Substitutions in a nanobody against a Stage 0 sporulation protein A homolog

The target was a Stage 0 sporulation protein A homolog from Lachnospiraceae, possibly a single domain of it. All structures and binding effects described here were computed, not measured.

Target sequence: MKKILLIDDNINFLKPLSNLLQKNFDVYMATGVKEAIQILESIHIDMICSDYFMGDGTGLDIIKKVNSLNICIPFIILSGLEDPELIQEVESCHAIFLNKTNPELLSKLCTIGYSE

Starting nanobody, 125 residues, numbered sequentially rather than by an antibody scheme: QVQLVESGGGLVQAGGSLRLSCAASGRTSDIYGMGWFRQAPGKEREFVAAIRWSGGDTYYADSVKGRFTISRDNAKNTVYLQMNSLKPEDTAVYYCAALDVGTPIGISPELYDYWGQGTQVTVSS

Here is the predicted structure of the unmutated complex.
């Protein structure tokens, strides 16, 4: 199965989403930017799905690190807010913005991860 | 509803080896990932190693890569930590922990739902 890194400092969102995704992905969890980078430096990851605001930084900090490592994989930013400035910033970094409340979130992540 | 019991700790000279065991009992059908953490006096609990219950994927902290090996025996609901080339810095109480969320691997202690009581490992110089 494809390896997905889920990053969110809210474990009450992170753990249930991980449980749903494990049917289609080998899931790795991180609770912040530092942990995400530790995993990315040690484990081959096929797709990243990250919250934007975290206690030790943002999803953009992870995008910058991924770019510096020359990792070319789908990168999704999740947010509960559809802020047009945030969406524009995320998309200008060639990442995908998805709303945490999207009822098709799971199917969209699977489509991105297994796209042809 | 899950009990974890560590064993195999003790005193060993630097450069030596120990093998820790963690036996899981109770409602073990809720366990999908297990790992080892350690805590030295006056320090925070830190990640050591984790293993995915199915598939056998492993992850190690940088400080133990190449020296420690995590493994499992699903028939016995047991994980092992083989510790080689031990250093005084490895001195700590070692805790077994378990996740009940699918097959994920995580390095944060707050992700783990069940904990053992710990086993002391002391590495003398």
């Amino acid at each position: 199965m494809k390896k997905i890194l889920l990053i969110d400092d809210n474990i009450n969102f992170l753990k249930p989403l991980s449980n749903l995704l494990q049917k289609n992905f080998d899931v790795y969890m991180a609770t912040g930017v530092k942990e995400a980078i530790q995993i990315l430096e040690s484990i081959h990851i096929d797709m990243i799905c990250s919250d934007y605001f975290m206690g030790d930084g943002t999803g953009l900090d992870i995008i910058k690190k991924v770019n510096s490592l020359n990792i070319c994989i789908p990168f999704i930013i999740l947010s509960g807010l559809e802020d047009p400035e945030l969406i524009q910033e995320v998309e200008s970094c060639h990442a995908i913005f998805l709303n945490k409340t999207n009822p098709e979130l799971l199917s969209k992540l699977c489509t991105i991860g297994y796209s042809e | 509803q899950v009990q974890l019991v560590e064993s195999g700790g003790g005193l060993v000279q630097a450069g030596g080896s120990l093998r820790l065991s963690c036996a899981a009992s109770g409602r073990t059908s809720d366990i999908y990932g297990m790992g080892w953490f350690r805590q030295a006096p006056g320090k925070e609990r830190e990640f050591v190693a984790a293993i995915r219950w199915s598939g056998g994927d492993t992850y190690y902290a940088d400080s133990v890569k190449g020296r420690f090996t995590i493994s499992r025996d699903n028939a016995k609901n047991t994980v092992y930590l083989q510790m080689n080339s031990l250093k005084p810095e490895d001195t700590a109480v070692y805790y077994c922990a378990a996740l009940d969320v699918g097959t994920p691997i995580g390095i944060s202690p707050e992700l783990y739902d069940y904990w053992g009581q710990g086993t002391q490992v002391t590495v003398s110089s």

The starting design lay across a target strand and the helices on either side. In the binder's CDR3 loop, I105 paired its backbone with the strand at V27 and M29. Binder L111 and D113 met the helix carrying K15, while I107 and S108 met the helix carrying E35. From CDR2, R52 and D57 approached the strand, and Y59 rested against target S42 and I43. Each step was compared with the best design up to that point, called the baseline.

Step 1. D57N, in CDR2, had a large predicted consequence for complex formation: a loss. The aspartate had formed a salt bridge with target K3 and a hydrogen bond with Y28, despite lying near the negatively charged D26. Losing the attraction to K3 may have outweighed any relief from repulsion in this design, but the variant could not be placed reliably on the target. It was discarded.

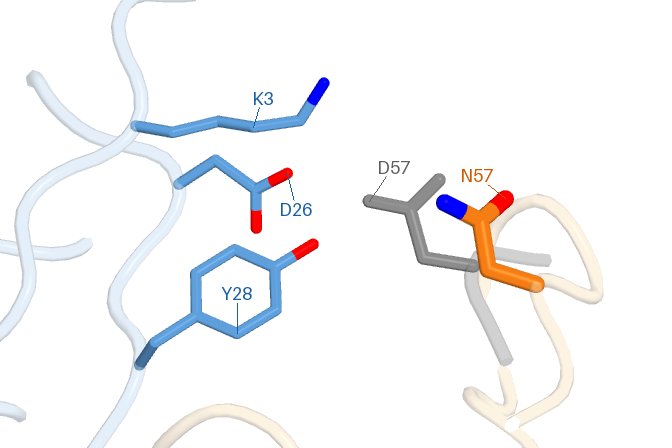
D57N beside target K3, D26 and Y28, with the old side chain gray, the new one orange and target residues blue. Each close-up shows one of several predicted models, with close polar atoms joined by dashes; only those that persist from model to model count as bonds in the text.

Step 2. Y59Q in CDR2, with V101N and I105W in CDR3, was expected to weaken binding and was not kept. Q59 hydrogen-bonded to target S42 but lacked the tyrosine's packing, and N101 gave up the valine's contacts with target K15 and N19. W105 reached target I43 but lost the backbone bond to V27. Any of these losses could have contributed.

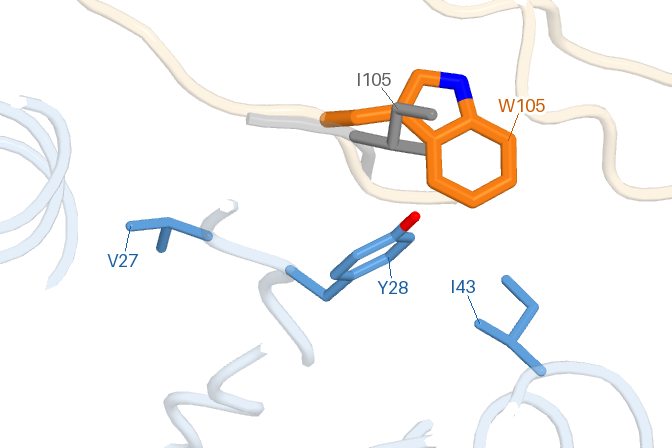
I105W with target V27, Y28 and I43.

Step 3. Against the baseline, I105L sharply lowered predicted affinity. The isoleucine had rested on target Y28 while its backbone paired with the strand. Leucine is the same size but branches farther from the backbone, so shape may have mattered here. No dependable bound structure emerged to confirm this, and I105 stayed.

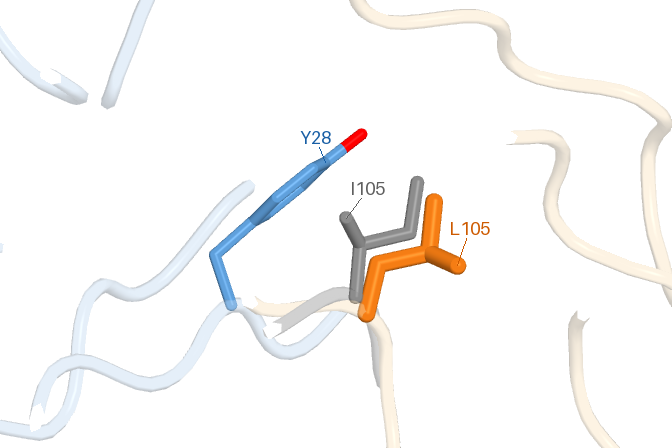
I105L beside target Y28.

Step 4. For S108L, in CDR3, the computed result was a large loss in binding. The serine had hydrogen-bonded to target T31 and E35. A leucine side chain cannot make those bonds and needs more room, which may explain why the variant found no convincing position on the target. The serine was retained.

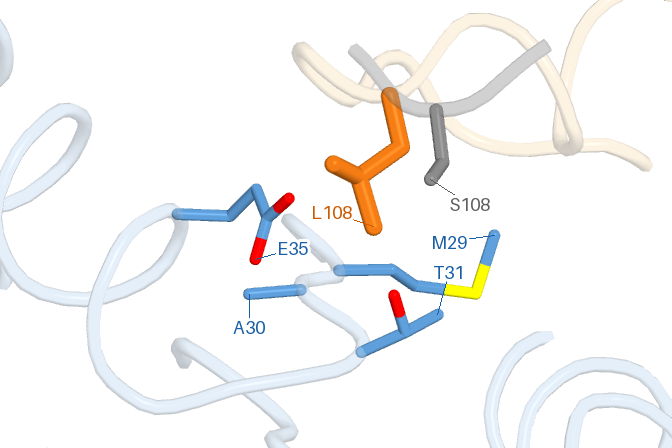
S108L with target M29, A30, T31 and E35.

Step 5. The prediction for R52K, in CDR2, was weaker binding. The arginine had lain against target D26 and hydrogen-bonded to the V27 backbone. Lysine formed a salt bridge with D26 but missed that backbone bond, and binder L111 lost its packing on target I11. Positive charge alone apparently did not replace arginine's broader hydrogen-bonding group, so the baseline stood.

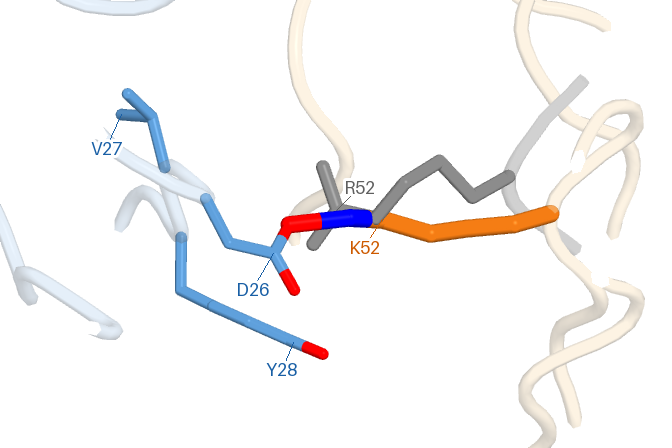
R52K with target D26, V27 and Y28.

Step 6. Relative to the baseline, the CDR3 substitutions L99P, I107S and L111V greatly reduced modelled affinity. L99 had touched target M29, I107 had leaned on E35 and Q38, and L111 had nestled among I11, K15, M29 and T31. Smaller side chains probably covered less of this surface, and proline may have distorted the loop. The complex was too uncertain to tell, and all three were dropped.

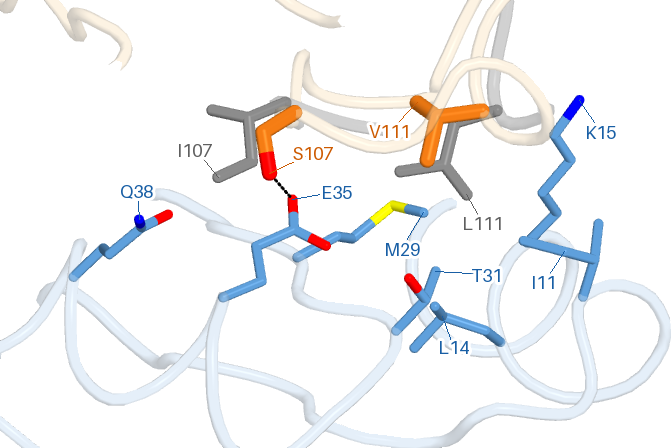
L111V and I107S with target I11, L14, K15, M29, T31, E35 and Q38.

Step 7. D100N and P104G, in CDR3, brought a predicted gain in complex formation and entered the baseline. Position 100 made no lasting target contact in either form. G104 exchanged the proline's packing on target V27 and M29 for a backbone hydrogen bond to S18. Binder G102 gained a backbone bond with target N19 as V101 eased away from it, and T103 settled against target K15. Glycine's flexibility may have let the loop fit the helix, although neither substitution was tested alone.

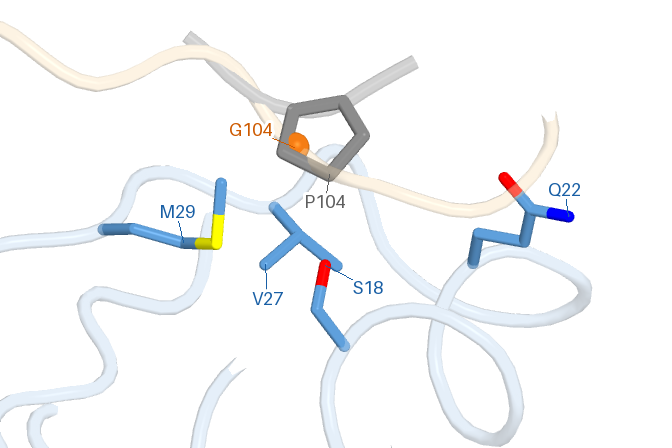
P104G with target S18, Q22, V27 and M29.

Step 8. I107H was expected to weaken binding severely. The histidine still lay against target E35 and Q38 and added hydrogen bonds to both, while binder T103 lost its packing on target K15. These contacts did not explain so large a decline, a reminder that extra hydrogen bonds need not improve a design. I107 remained.

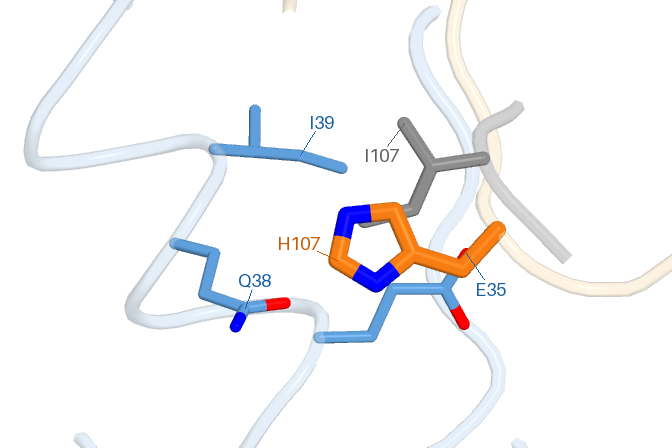
I107H with target E35, Q38 and I39.

Step 9. Compared with the baseline, G102L in CDR3 lowered predicted affinity by a wide margin and was set aside. The leucine packed against target N19 and Q22, but the glycine's backbone bond with N19 disappeared. The loop may have needed a conformation, or a close approach to the helix, that a bulky side chain hindered.

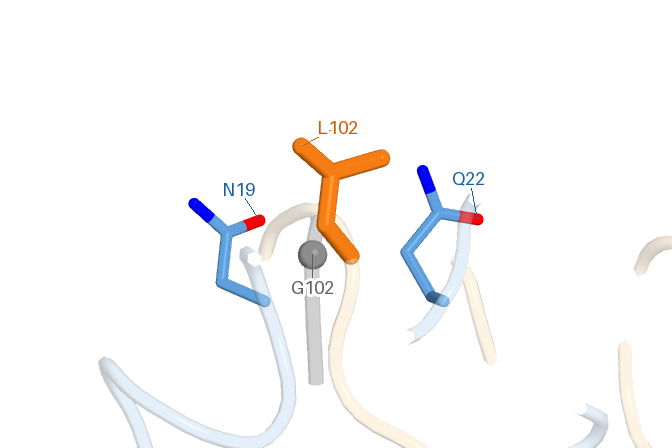
G102L with target N19 and Q22.

Step 10. L99I with V101S produced a loss in computed binding, and neither was kept. The original residues had only grazed target M29 and N19, respectively. Afterwards, I99 had no stable partner and S101 merely brushed Q22. Binder E110 gained packing on target T31 while L111 lost it on I11, so the cost may have arisen indirectly, through a shift in CDR3.

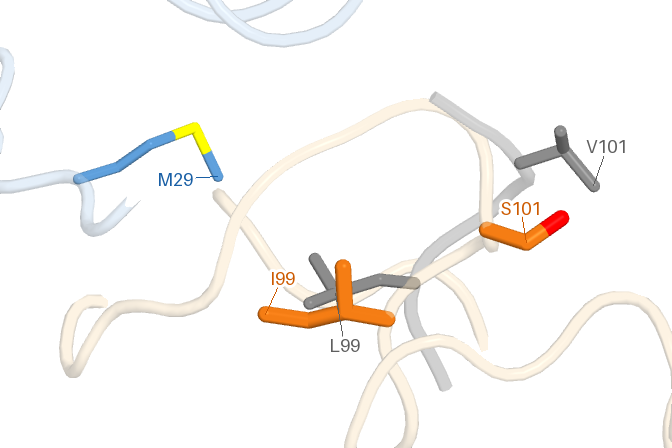
V101S and L99I with target M29.

Step 11. V101S, I105V and G106T together were predicted to weaken binding greatly. S101 made only glancing contacts, and T106 hydrogen-bonded to the target's M29 backbone. V105 still touched target Y28 but no longer paired with V27 and M29, and binder G102 lost its bond to N19. New contacts elsewhere, including a salt bridge from R52 to target D26, apparently could not offset the lost backbone bonds. The baseline was unchanged.

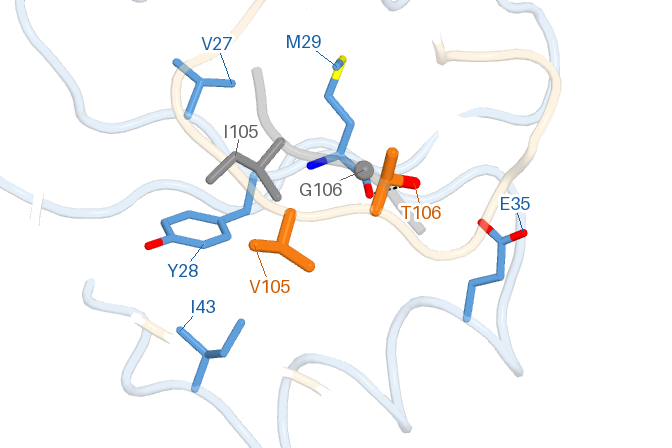
I105V and G106T with target V27, Y28, M29, E35 and I43.

Step 12. G33S in CDR1, D57T in CDR2 and V101E in CDR3 raised predicted affinity above the baseline, and all were carried forward. Position 33 had no regular target contact before or after. By this stage D57 lacked its salt bridge to target K3 but still lay near D26, so neutral threonine, which just brushed Y28, may have relieved repulsion at little cost. The E101 backbone bonded to target K15. Binder T103 gained contacts with S18 and Q22, R52 traded its earlier contacts for a salt bridge with D26, and G102 lost its N19 bond. The gain could not be assigned to one substitution.

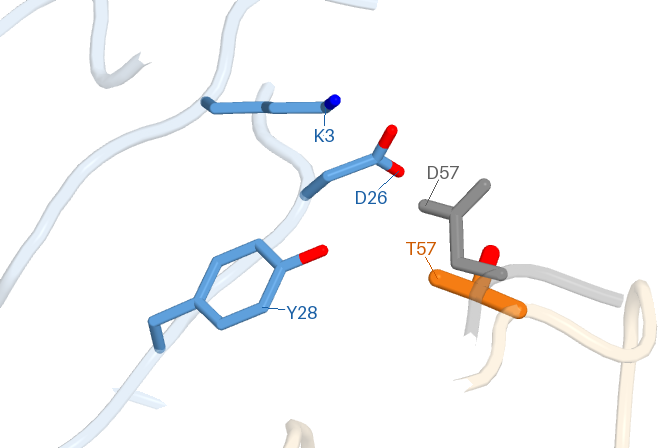
D57T with target K3, D26 and Y28.

Step 13. The modelled consequence of E101V with I105V was a large loss in binding, and both were rejected. V101 packed against target K15 instead of hydrogen-bonding to it, and binder T103 lost its bond to S18. As in step 11, V105 kept contact with target Y28 without pairing with the strand. The repetition cast suspicion on valine at 105, though it was never tried alone.

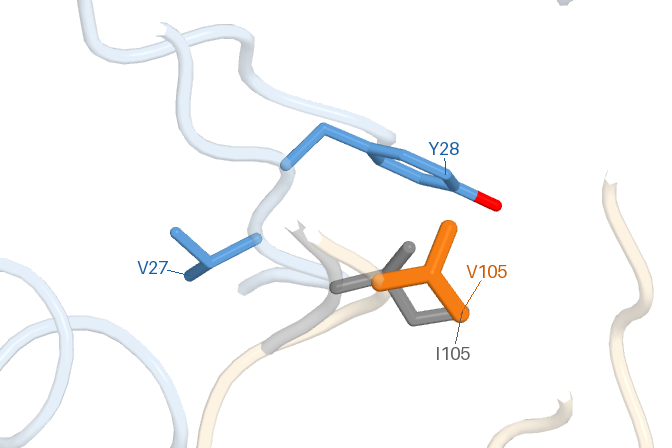
I105V with target V27 and Y28.

Step 14. Y32K, in CDR1, was expected to strengthen binding, and it joined the baseline. The tyrosine had only skimmed target N19, and the lysine made no persistent contact. The improvement belonged to this single substitution, but the contacts offered no explanation for it.

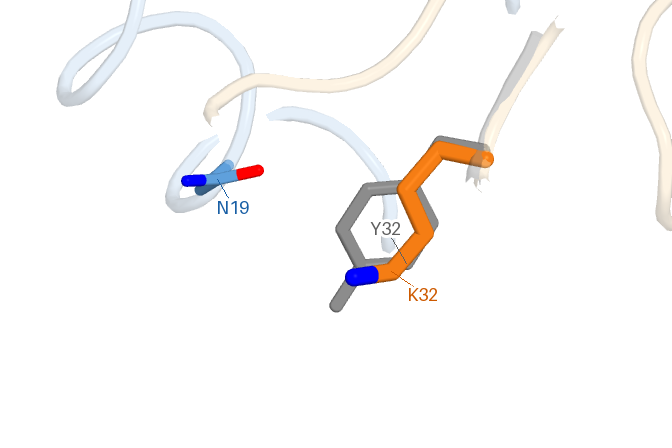
Y32K with target N19.

Step 15. Against that baseline, T103G with I105W steeply lowered computed affinity and was not adopted. G103 lost the threonine's hydrogen bonds to target S18 and N19 and its packing on Q22. W105 preserved the strand pairing and reached target I43, but binder Y59 and I107 lost contact with I39, and S108 lost its bond to T31. Both a looser hold on the helix and crowding by tryptophan were plausible causes.

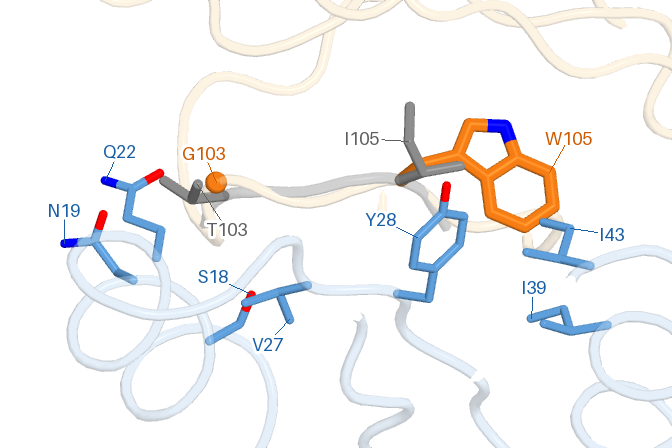
I105W and T103G with target S18, N19, Q22, V27, Y28, I39 and I43.

The best design came from step 14 and carried Y32K, G33S, D57T, D100N, V101E and P104G. Its predicted binding was far better than that of the starting design, and its interface was modelled with confidence.

Final sequence: QVQLVESGGGLVQAGGSLRLSCAASGRTSDIKSMGWFRQAPGKEREFVAAIRWSGGTTYYADSVKGRFTISRDNAKNTVYLQMNSLKPEDTAVYYCAALNEGTGIGISPELYDYWGQGTQVTVSS

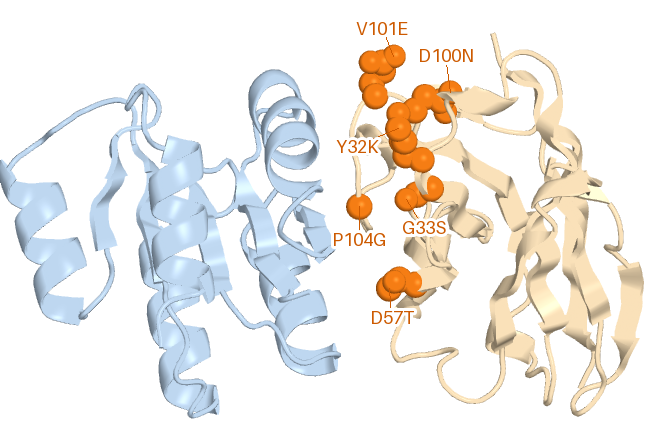
The final complex, with the target pale blue, the binder pale orange and side chains that differ from the start as orange spheres.

Overall, the predictions favored a binder that paired its CDR3 backbone with target V27 and M29, with isoleucine at 105 resting on Y28. Around that anchor, they favored hydrophobic I107 against target E35, Q38 and I39, a small polar S108 bonding to T31 and E35, and L111 among I11, K15, M29 and T31. In CDR2, arginine at 52 engaged target D26 and V27, while aromatic Y59 covered I39, S42 and I43.

Along the target helix from K15 to Q22, the preferred loop had glycines at 102 and 104 flanking a hydrogen-bonding T103, with the E101 backbone and acidic D113 holding K15. Lysine at 32 was favored without a clear partner. A neutral residue at 57 was accepted only as threonine, alongside other substitutions and after the K3 salt bridge had gone. The predictions argued against replacing I105, even with a close relative, and against leucine at 102 or 108, histidine at 107 and lysine at 52.